A tryptophan sits in a surface loop of the target, a cupredoxin domain-containing protein from Salsipaludibacter albus, with histidines and glycine-containing loops nearby. A 77-residue minibinder is modelled against this patch. Every structure and every effect on binding described here comes from computation, not experiment.

Target sequence: MRSSTVQLITLATVVALVACGDASPGAASTPDATSATPVATADSPTSEAAAVAIEAKALEWHYTPDAWTVAAGEAFTLEFNNAGGVEHDWTALKLEEDIEKLAEFEESKVLLEVAEVPSHESRTETFTIEEPGTYQVICTVSGHFNTGMAGTLTVE

Starting binder: SKYNVIKMEKELKKLPKKDKDKILADMGKAKTNKQMIAIIKKQKALPQNVKDQFIMILEDGVEPKEIYQFVAWVRSQ

Computed backbone of the complex, before any changes:
């Protein structure tokens, strides 16, 4: 059962029959692109409204895991944990915008991101991606992509 | 990542604290990647595989302060 919902922010407090809270206001360093308004769904109890959760642990200089799969058109929650001693991010690029060198990176290539996560901090963000495909995920901090700090988000 | 960072962390953890303290004191003097590479090459307490990987990570464009911060983080663990 898949929702064809455009990107949503998970912060929803609408309760029809079940008291569920969603969280995750806002998004990247620029608030203009990734904020999705929570949409009250007709009461799917808890489990189906709970987005599939994916996790990324950042450490110097990699993600664990470094590959994720989500369903097209259905909300997913990224739990990003920076367990490292330096800043990291999780930045998914638009289809056909894969880079081979960080010098090729431009903000216009960003599909969605969890940006500027300090050492030992975590973020939880909810996203929806409509278009199936294989999306490159990178860390944009200087030098990190070049060390191999990248992964693959498969949307199917 | 093309580096085995978990193994580097484990090897750094094995070093006596006084060796980590000296390494960090020397690393704190670096302003450039070239200076940090020179400092790393002189560190007798560092295993050679750790030196080699730090040098390659610096050549990839990671800033010297991040090498410092990584070693400092390992010391704090």
């Amino acid at each position: 059962m898949r929702s064809s919902t455009v990107q949503l922010i998970t912060l929803a407090t609408v309760v029809a029959l079940v008291a569920c809270g969603d969280a995750s206001p806002g998004a990247a360093s620029t608030p203009d692109a990734t904020s999705a308004t929570p949409v009250a769904t007709a009461d799917s109890p808890t489990s189906e409204a709970a987005a599939v959760a994916i996790e990324a642990k950042a450490l110097e200089w990699h993600y664990t895991p470094d590959a994720w799969t989500v369903a097209a058109g259905e909300a997913f929650t990224l739990e990003f944990n920076n367990a490292g001693g330096v800043e990291h991010d999780w930045t998914a690029l638009k289809l056909e915008e894969d880079i081979e060198k960080l010098a090729e990176f431009e903000e216009s290539k960003v599909l969605l991101e969890v940006a500027e996560v300090p050492s030992h901090e975590s973020r939880t963000e909810t996203f929806t991606i409509e278009e199936p495909g294989t999306y490159q995920v990178i860390c944009t901090v200087s030098g990190h992509f070049n060390t191999g700090m990248a992964g693959t988000l498969t949307v199917e | 990542s093309k580096y085995n960072v978990i193994k580097m962390e484990k090897e750094l953890k094995k070093l006596p604290k006084k060796d980590k303290d000296k390494i960090l004191a020397d690393m704190g003097k670096a302003k450039t990647n070239k200076q940090m590479i020179a400092i790393i090459k002189k560190q007798k307490a560092l295993p050679q595989n750790v030196k080699d990987q730090f040098i390659m990570i610096l050549e990839d464009g990671v800033e010297p302060k991040e090498i410092y911060q990584f070693v400092a983080w390992v010391r704090s663990q």

That tryptophan is the target's W61. The binder meets the site with helices 1, 4 and 5 and the loop joining the latter two. Each round makes replacements in the best design so far and is judged against it. Target residues are always marked as such; all others are the binder's.

Q: I57 in helix 4 rests on target W61, while W73 in helix 5 lies against target G85 and H120 and hydrogen-bonds to the histidine. What follows from I57D with W73S?

A: The variant is much less likely to bind, by the model, and cannot be placed reliably. Trading large hydrophobic side chains for small polar ones probably strips away useful packing, though either could be responsible.

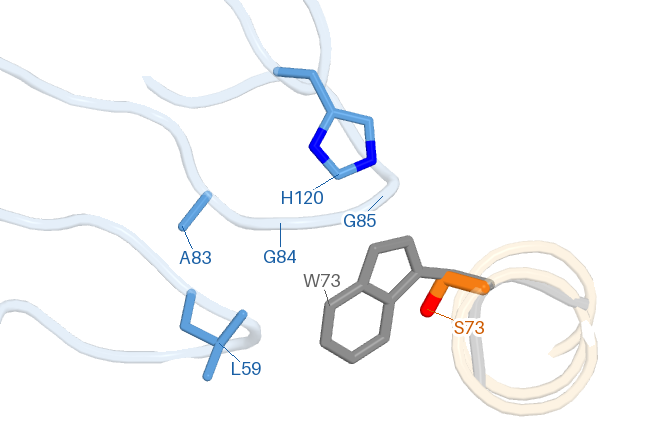
W73S, overlaid on the earlier pose near target G85 and H120, with the old side chain gray, the new one orange and target residues blue. Each close-up shows one of several predicted models, with close polar atoms joined by dashes; the text follows the consensus of the predictions, so the two can differ.

Q: The loop residue V62 touches target W61 and G143, and F70 in helix 5 leans on target E60. How do V62E and F70N fare?

A: By the model, binding becomes far less likely, and the pose is uncertain. Burying a charge beside the tryptophan may be costly, as may losing the phenyl ring.

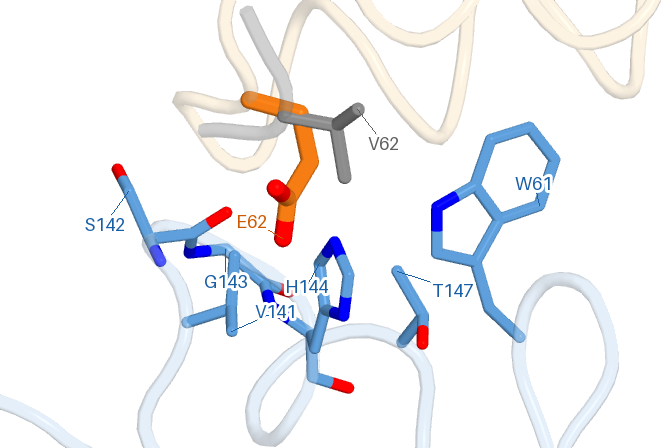
V62E, overlaid on the earlier pose near target W61 and G143.

Q: D60 in helix 4 contacts target N146 and T147, and E63 in the loop grazes target S142. E66 in helix 5 hydrogen-bonds to target W61 and H144, and F70 meets target E60. What about D60E, E63G, E66A and F70I together?

A: The model finds this version much less likely to bind and settles on no clear arrangement. Alanine cannot make E66's side-chain hydrogen bonds, which is one plausible cause among several.

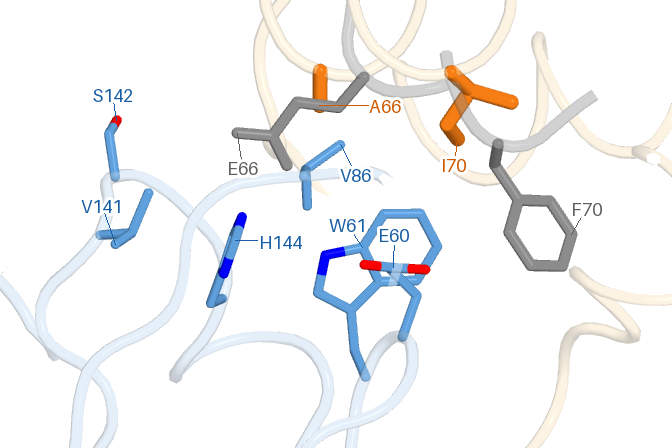
E66A and F70I near target E60, W61 and H144.

Q: P64 in helix 5 has no stable contact with the target. What does P64Y do?

A: The design is about as likely to bind as before, by the model, and the replacement is not kept. The tyrosine finds no lasting partner either. Elsewhere, S1 lets go of target W61 and H62 at no evident cost.

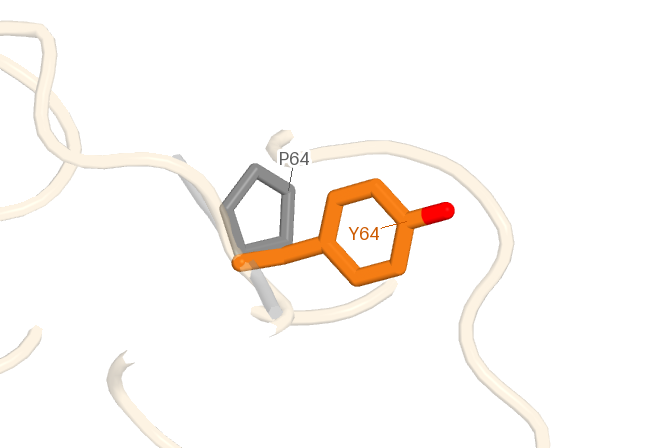
P64Y, with no target residue close enough to draw.

Q: K2 in helix 1 hydrogen-bonds to the backbone of target N146 and T147, while E9 makes no regular contact. V62 sits against target W61 and G143, and E63 brushes target S142. What comes of K2R, E9K, V62A and E63R?

A: Predicted binding is far less likely, with no dependable pose. Alanine may underfill the valine's space, but the charge reversals could matter too.

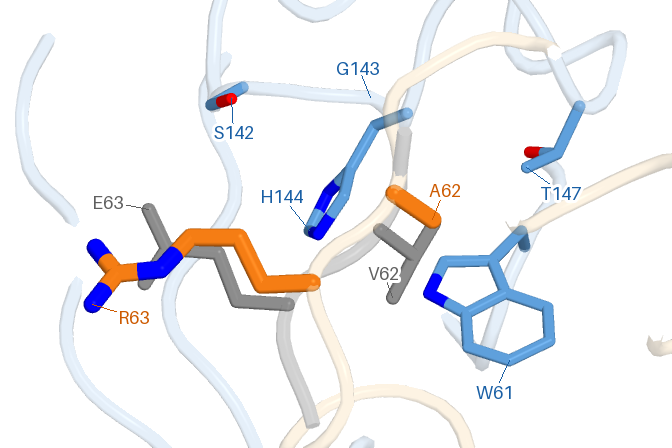
V62A and E63R near target W61, S142 and G143.

Q: K2 and Y3 both lie on target T147, the backbone of G61 in the loop hydrogen-bonds to target S142, and Q69 in helix 5 touches target V86. What is the effect of K2M, Y3F, G61S and Q69W?

A: This combination is less likely to bind, by the model, and its placement is unresolved. The loop may need glycine's backbone freedom, but nothing separates that idea from the other replacements.

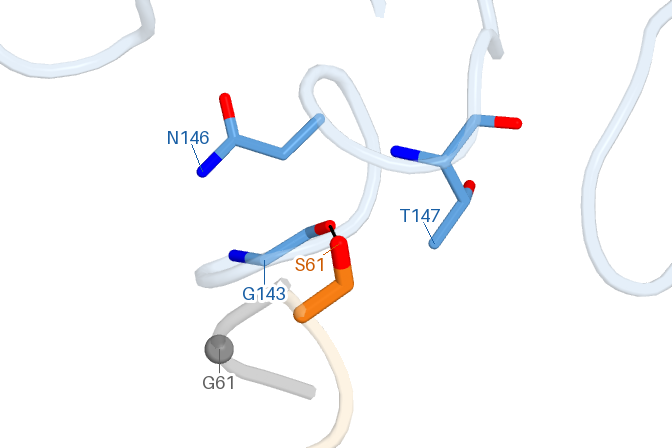
G61S near target G143, N146 and T147.

Q: With Q69 lying against target V86, what happens on making Q69V alone?

A: The model rates it more likely to bind, and it becomes the best design so far. V69 contacts target G85 as well as V86. A compact nonpolar side chain plausibly suits this small, largely nonpolar surface.

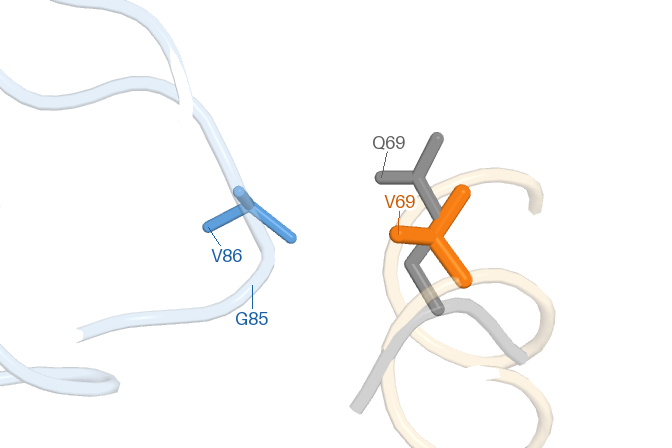
Q69V beside target G85 and V86.

Q: V62 is nestled against target W61 and G143. How does V62G turn out?

A: Binding is much less likely, by the model. Glycine loses the tryptophan and only skims target G143. I57 now reaches target T147, but D60 slips off it, and K2 loses its hydrogen bonds to target N146 and T147. The valine appears to fill a space that steadies the surrounding interface.

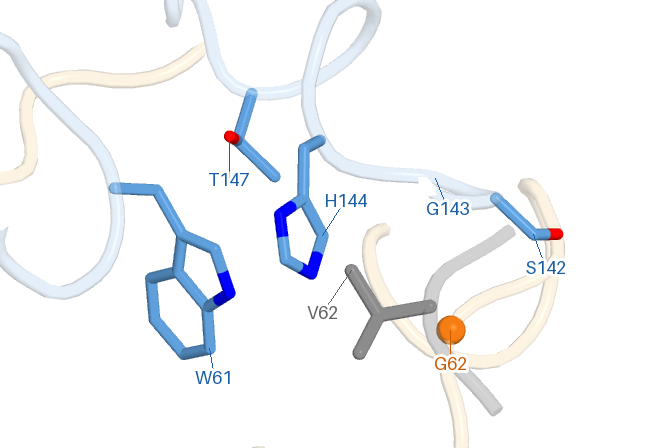
V62G near target W61 and G143.

Q: In the best design so far, V5 in helix 1 touches target E60. What does V5L bring?

A: It makes the design more likely to bind, by the model, and is carried forward. L5 lies against target W61 and H62. The longer side chain probably finds better hydrophobic company in these rings than valine had in a glutamate.

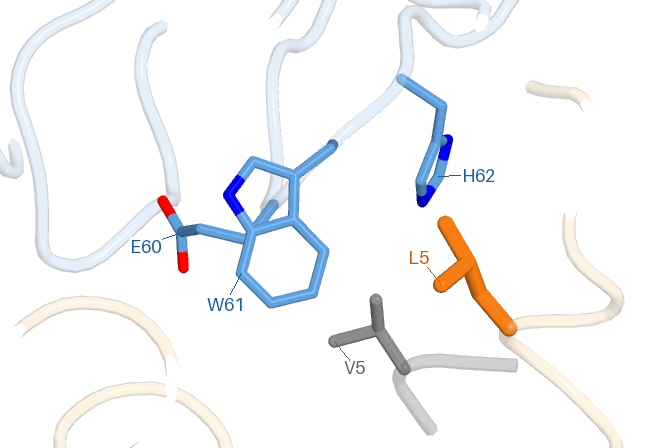
V5L near target E60, W61 and H62.

Q: V69 covers target G85 and V86. With L5 in place, what does V69Q do?

A: The model judges the result far less likely to bind, so valine stays. Glutamine keeps target V86 but loses G85. That fits the earlier comparison, although so small a contact change hardly explains the size of the drop.

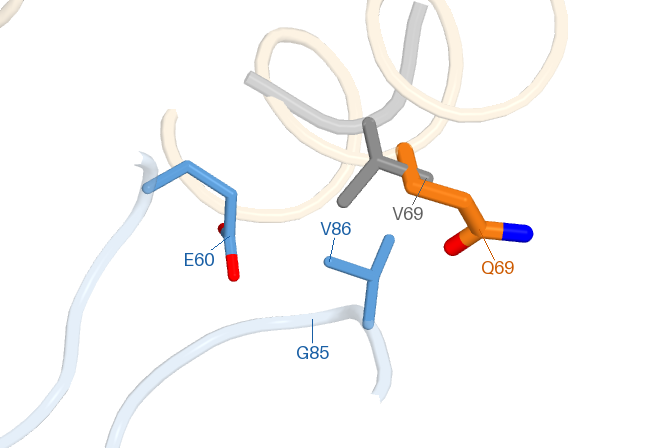
V69Q near target G85 and V86.

Q: In helix 5, K65 has no settled contact, and F70 now rests on target W61. How about K65Y with F70Y?

A: The pair is more likely to bind, by the model, and both join the best design so far. Y65 just reaches target V86, and Y70 keeps a ring against target W61. Extra aromatic surface may help, but the contacts change little and neither replacement can be credited alone.

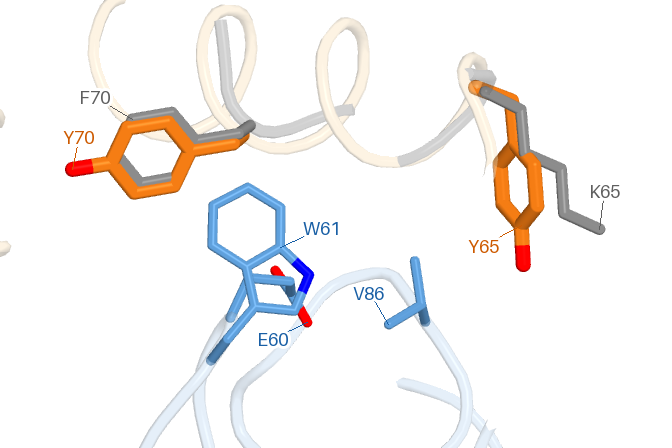
K65Y and F70Y near target E60, W61 and V86.

Q: Y3 touches target T147, and V69 touches target G85 and V86. Neither A45, in a loop, nor P64 holds a contact. Where do Y3I, A45S, P64Y and V69Q lead?

A: To a design that is more likely to bind, by the model, so all four are kept. I3, S45 and Y64 make no persistent contact, and Q69 only grazes target G85 and V86.

The striking change is at K2, which leaves target N146 and T147 to lie on target H62 and hydrogen-bond to target T64 and the backbone of target Y63. Perhaps removing Y3 lets the start of helix 1 shift, and this offsets a glutamine that was costly on its own.

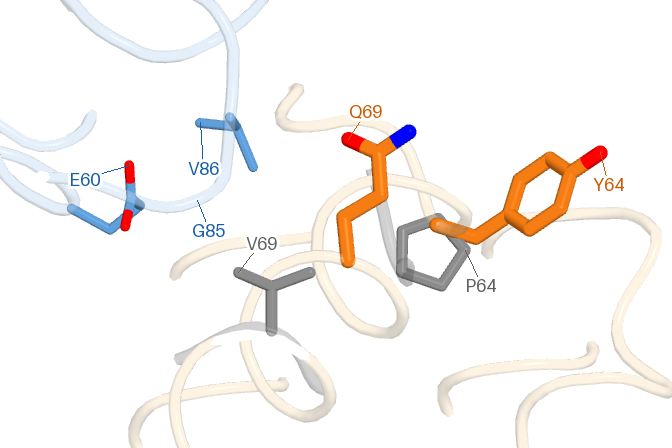
V69Q and P64Y, with target E60, G85 and V86.

Q: K2 now also forms a salt bridge with target D66. L5 meets target W61 and H62, D60 meets target N146 and T147, and V62 meets target W61 and G143. What results from K2N, L5R, D60G and V62L?

A: By the model, the variant is much less likely to bind, and no trustworthy pose emerges. Asparagine cannot form the salt bridge, and arginine brings charge to a hydrophobic contact, but the blame cannot be divided among the four.

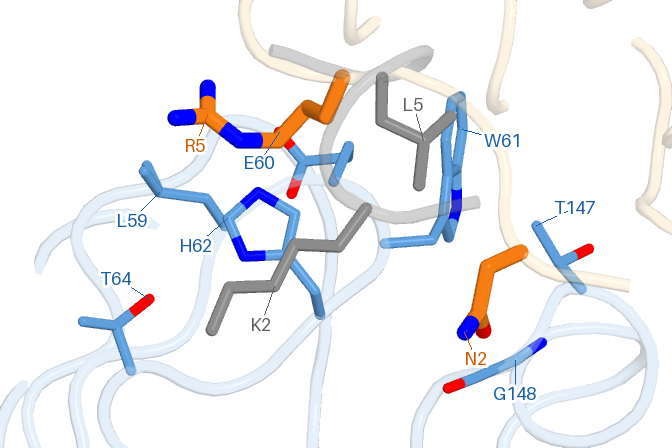
L5R and K2N, overlaid on the earlier pose near target W61, H62 and T64.

Q: I57 and V62 both press on target W61, and V62 also on target G143. What do I57M and V62L do?

A: They leave the design far less likely to bind, by the model. Both still touch the tryptophan, M57 adds target T147, and W73 gains a hydrogen bond to target H120. However, L62 loses target G143, D60 no longer packs against target N146 and T147, and K2's salt bridge opens. The longer side chains may crowd a snug fit.

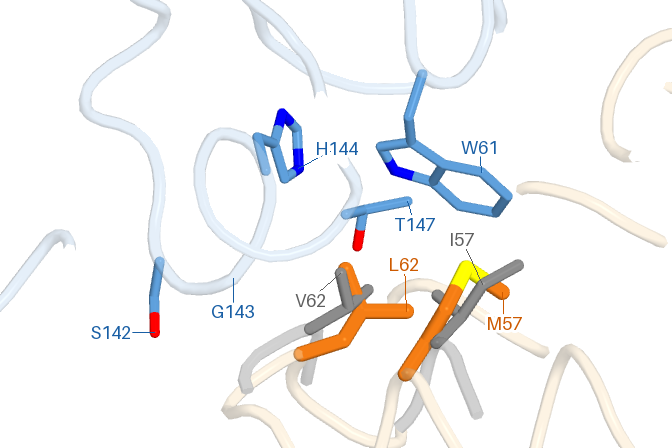
V62L and I57M near target W61, G143 and T147.

Q: E66 lies against target V86 and H144 and hydrogen-bonds to the histidine. What is the outcome of E66Q?

A: The model makes binding much less likely. Q66 keeps the hydrogen bond and target V86 but no longer packs against the histidine. K2 loses its bond to target T64, and W73 swaps a bond to the backbone of target A83 for one to target H120. Since the two side chains are similar in shape, the negative charge probably matters.

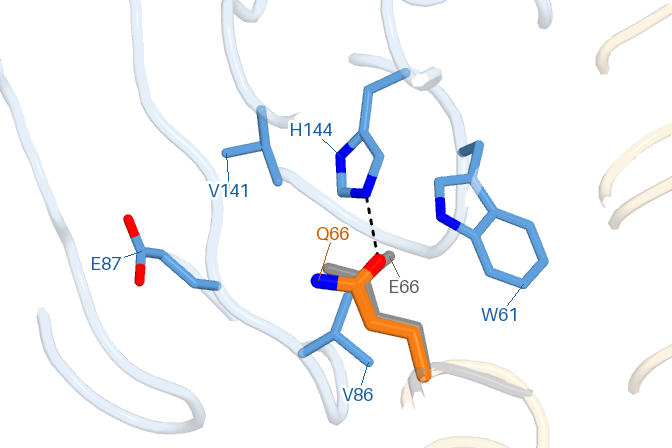
E66Q near target V86 and H144.

Q: And E66L, at that same contact with target V86 and H144?

A: It is far less likely to bind, by the model, and the complex is poorly defined. Leucine offers neither charge nor a side-chain hydrogen bond, which again suggests that the histidine favors a carboxylate.

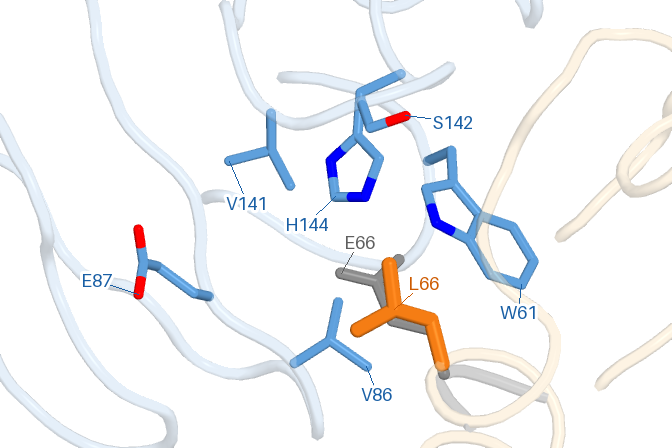
E66L, overlaid on the earlier pose near target V86 and H144.

The best design overall comes from the twelfth round. It carries Y3I, V5L, A45S, P64Y, K65Y and F70Y, with position 69 back to glutamine. By the model, it is far more likely to bind than the starting design, and its interface is predicted with confidence.

Final binder: SKINLIKMEKELKKLPKKDKDKILADMGKAKTNKQMIAIIKKQKSLPQNVKDQFIMILEDGVEYYEIYQYVAWVRSQ

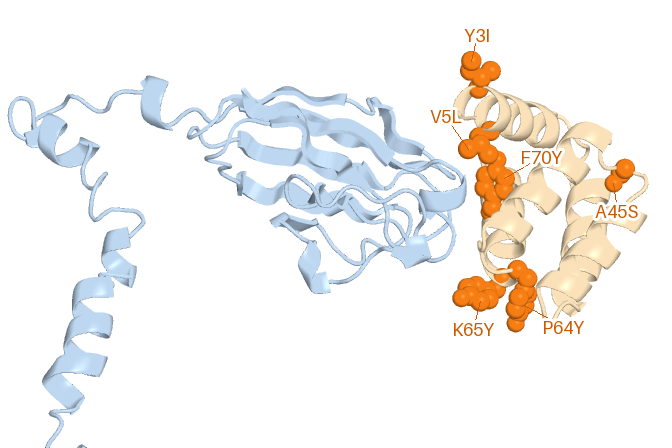
The final complex, with the target pale blue, the binder pale orange and side chains that differ from the start as orange spheres.

The predictions favor a binder that surrounds target W61 with well-fitted hydrophobic side chains: L5, I57, V62, I67 and an aromatic ring at 70. Single replacements most directly support leucine at 5, valine at 62 and glutamate at 66, facing target H144. Valine at 69 is favored in isolation, though glutamine is tolerated alongside other changes.

Around this core, K2 reaches target T64 and D66, the backbones of D60 and G61 bond to target N146 and S142, and W73 covers target L59, G84 and G85. These roles are less certain, since those residues were only replaced in combination. The predictions argue against removing the side chain at 62 or the charge at 66 and, more tentatively, against putting charged or longer side chains at 57 and 62.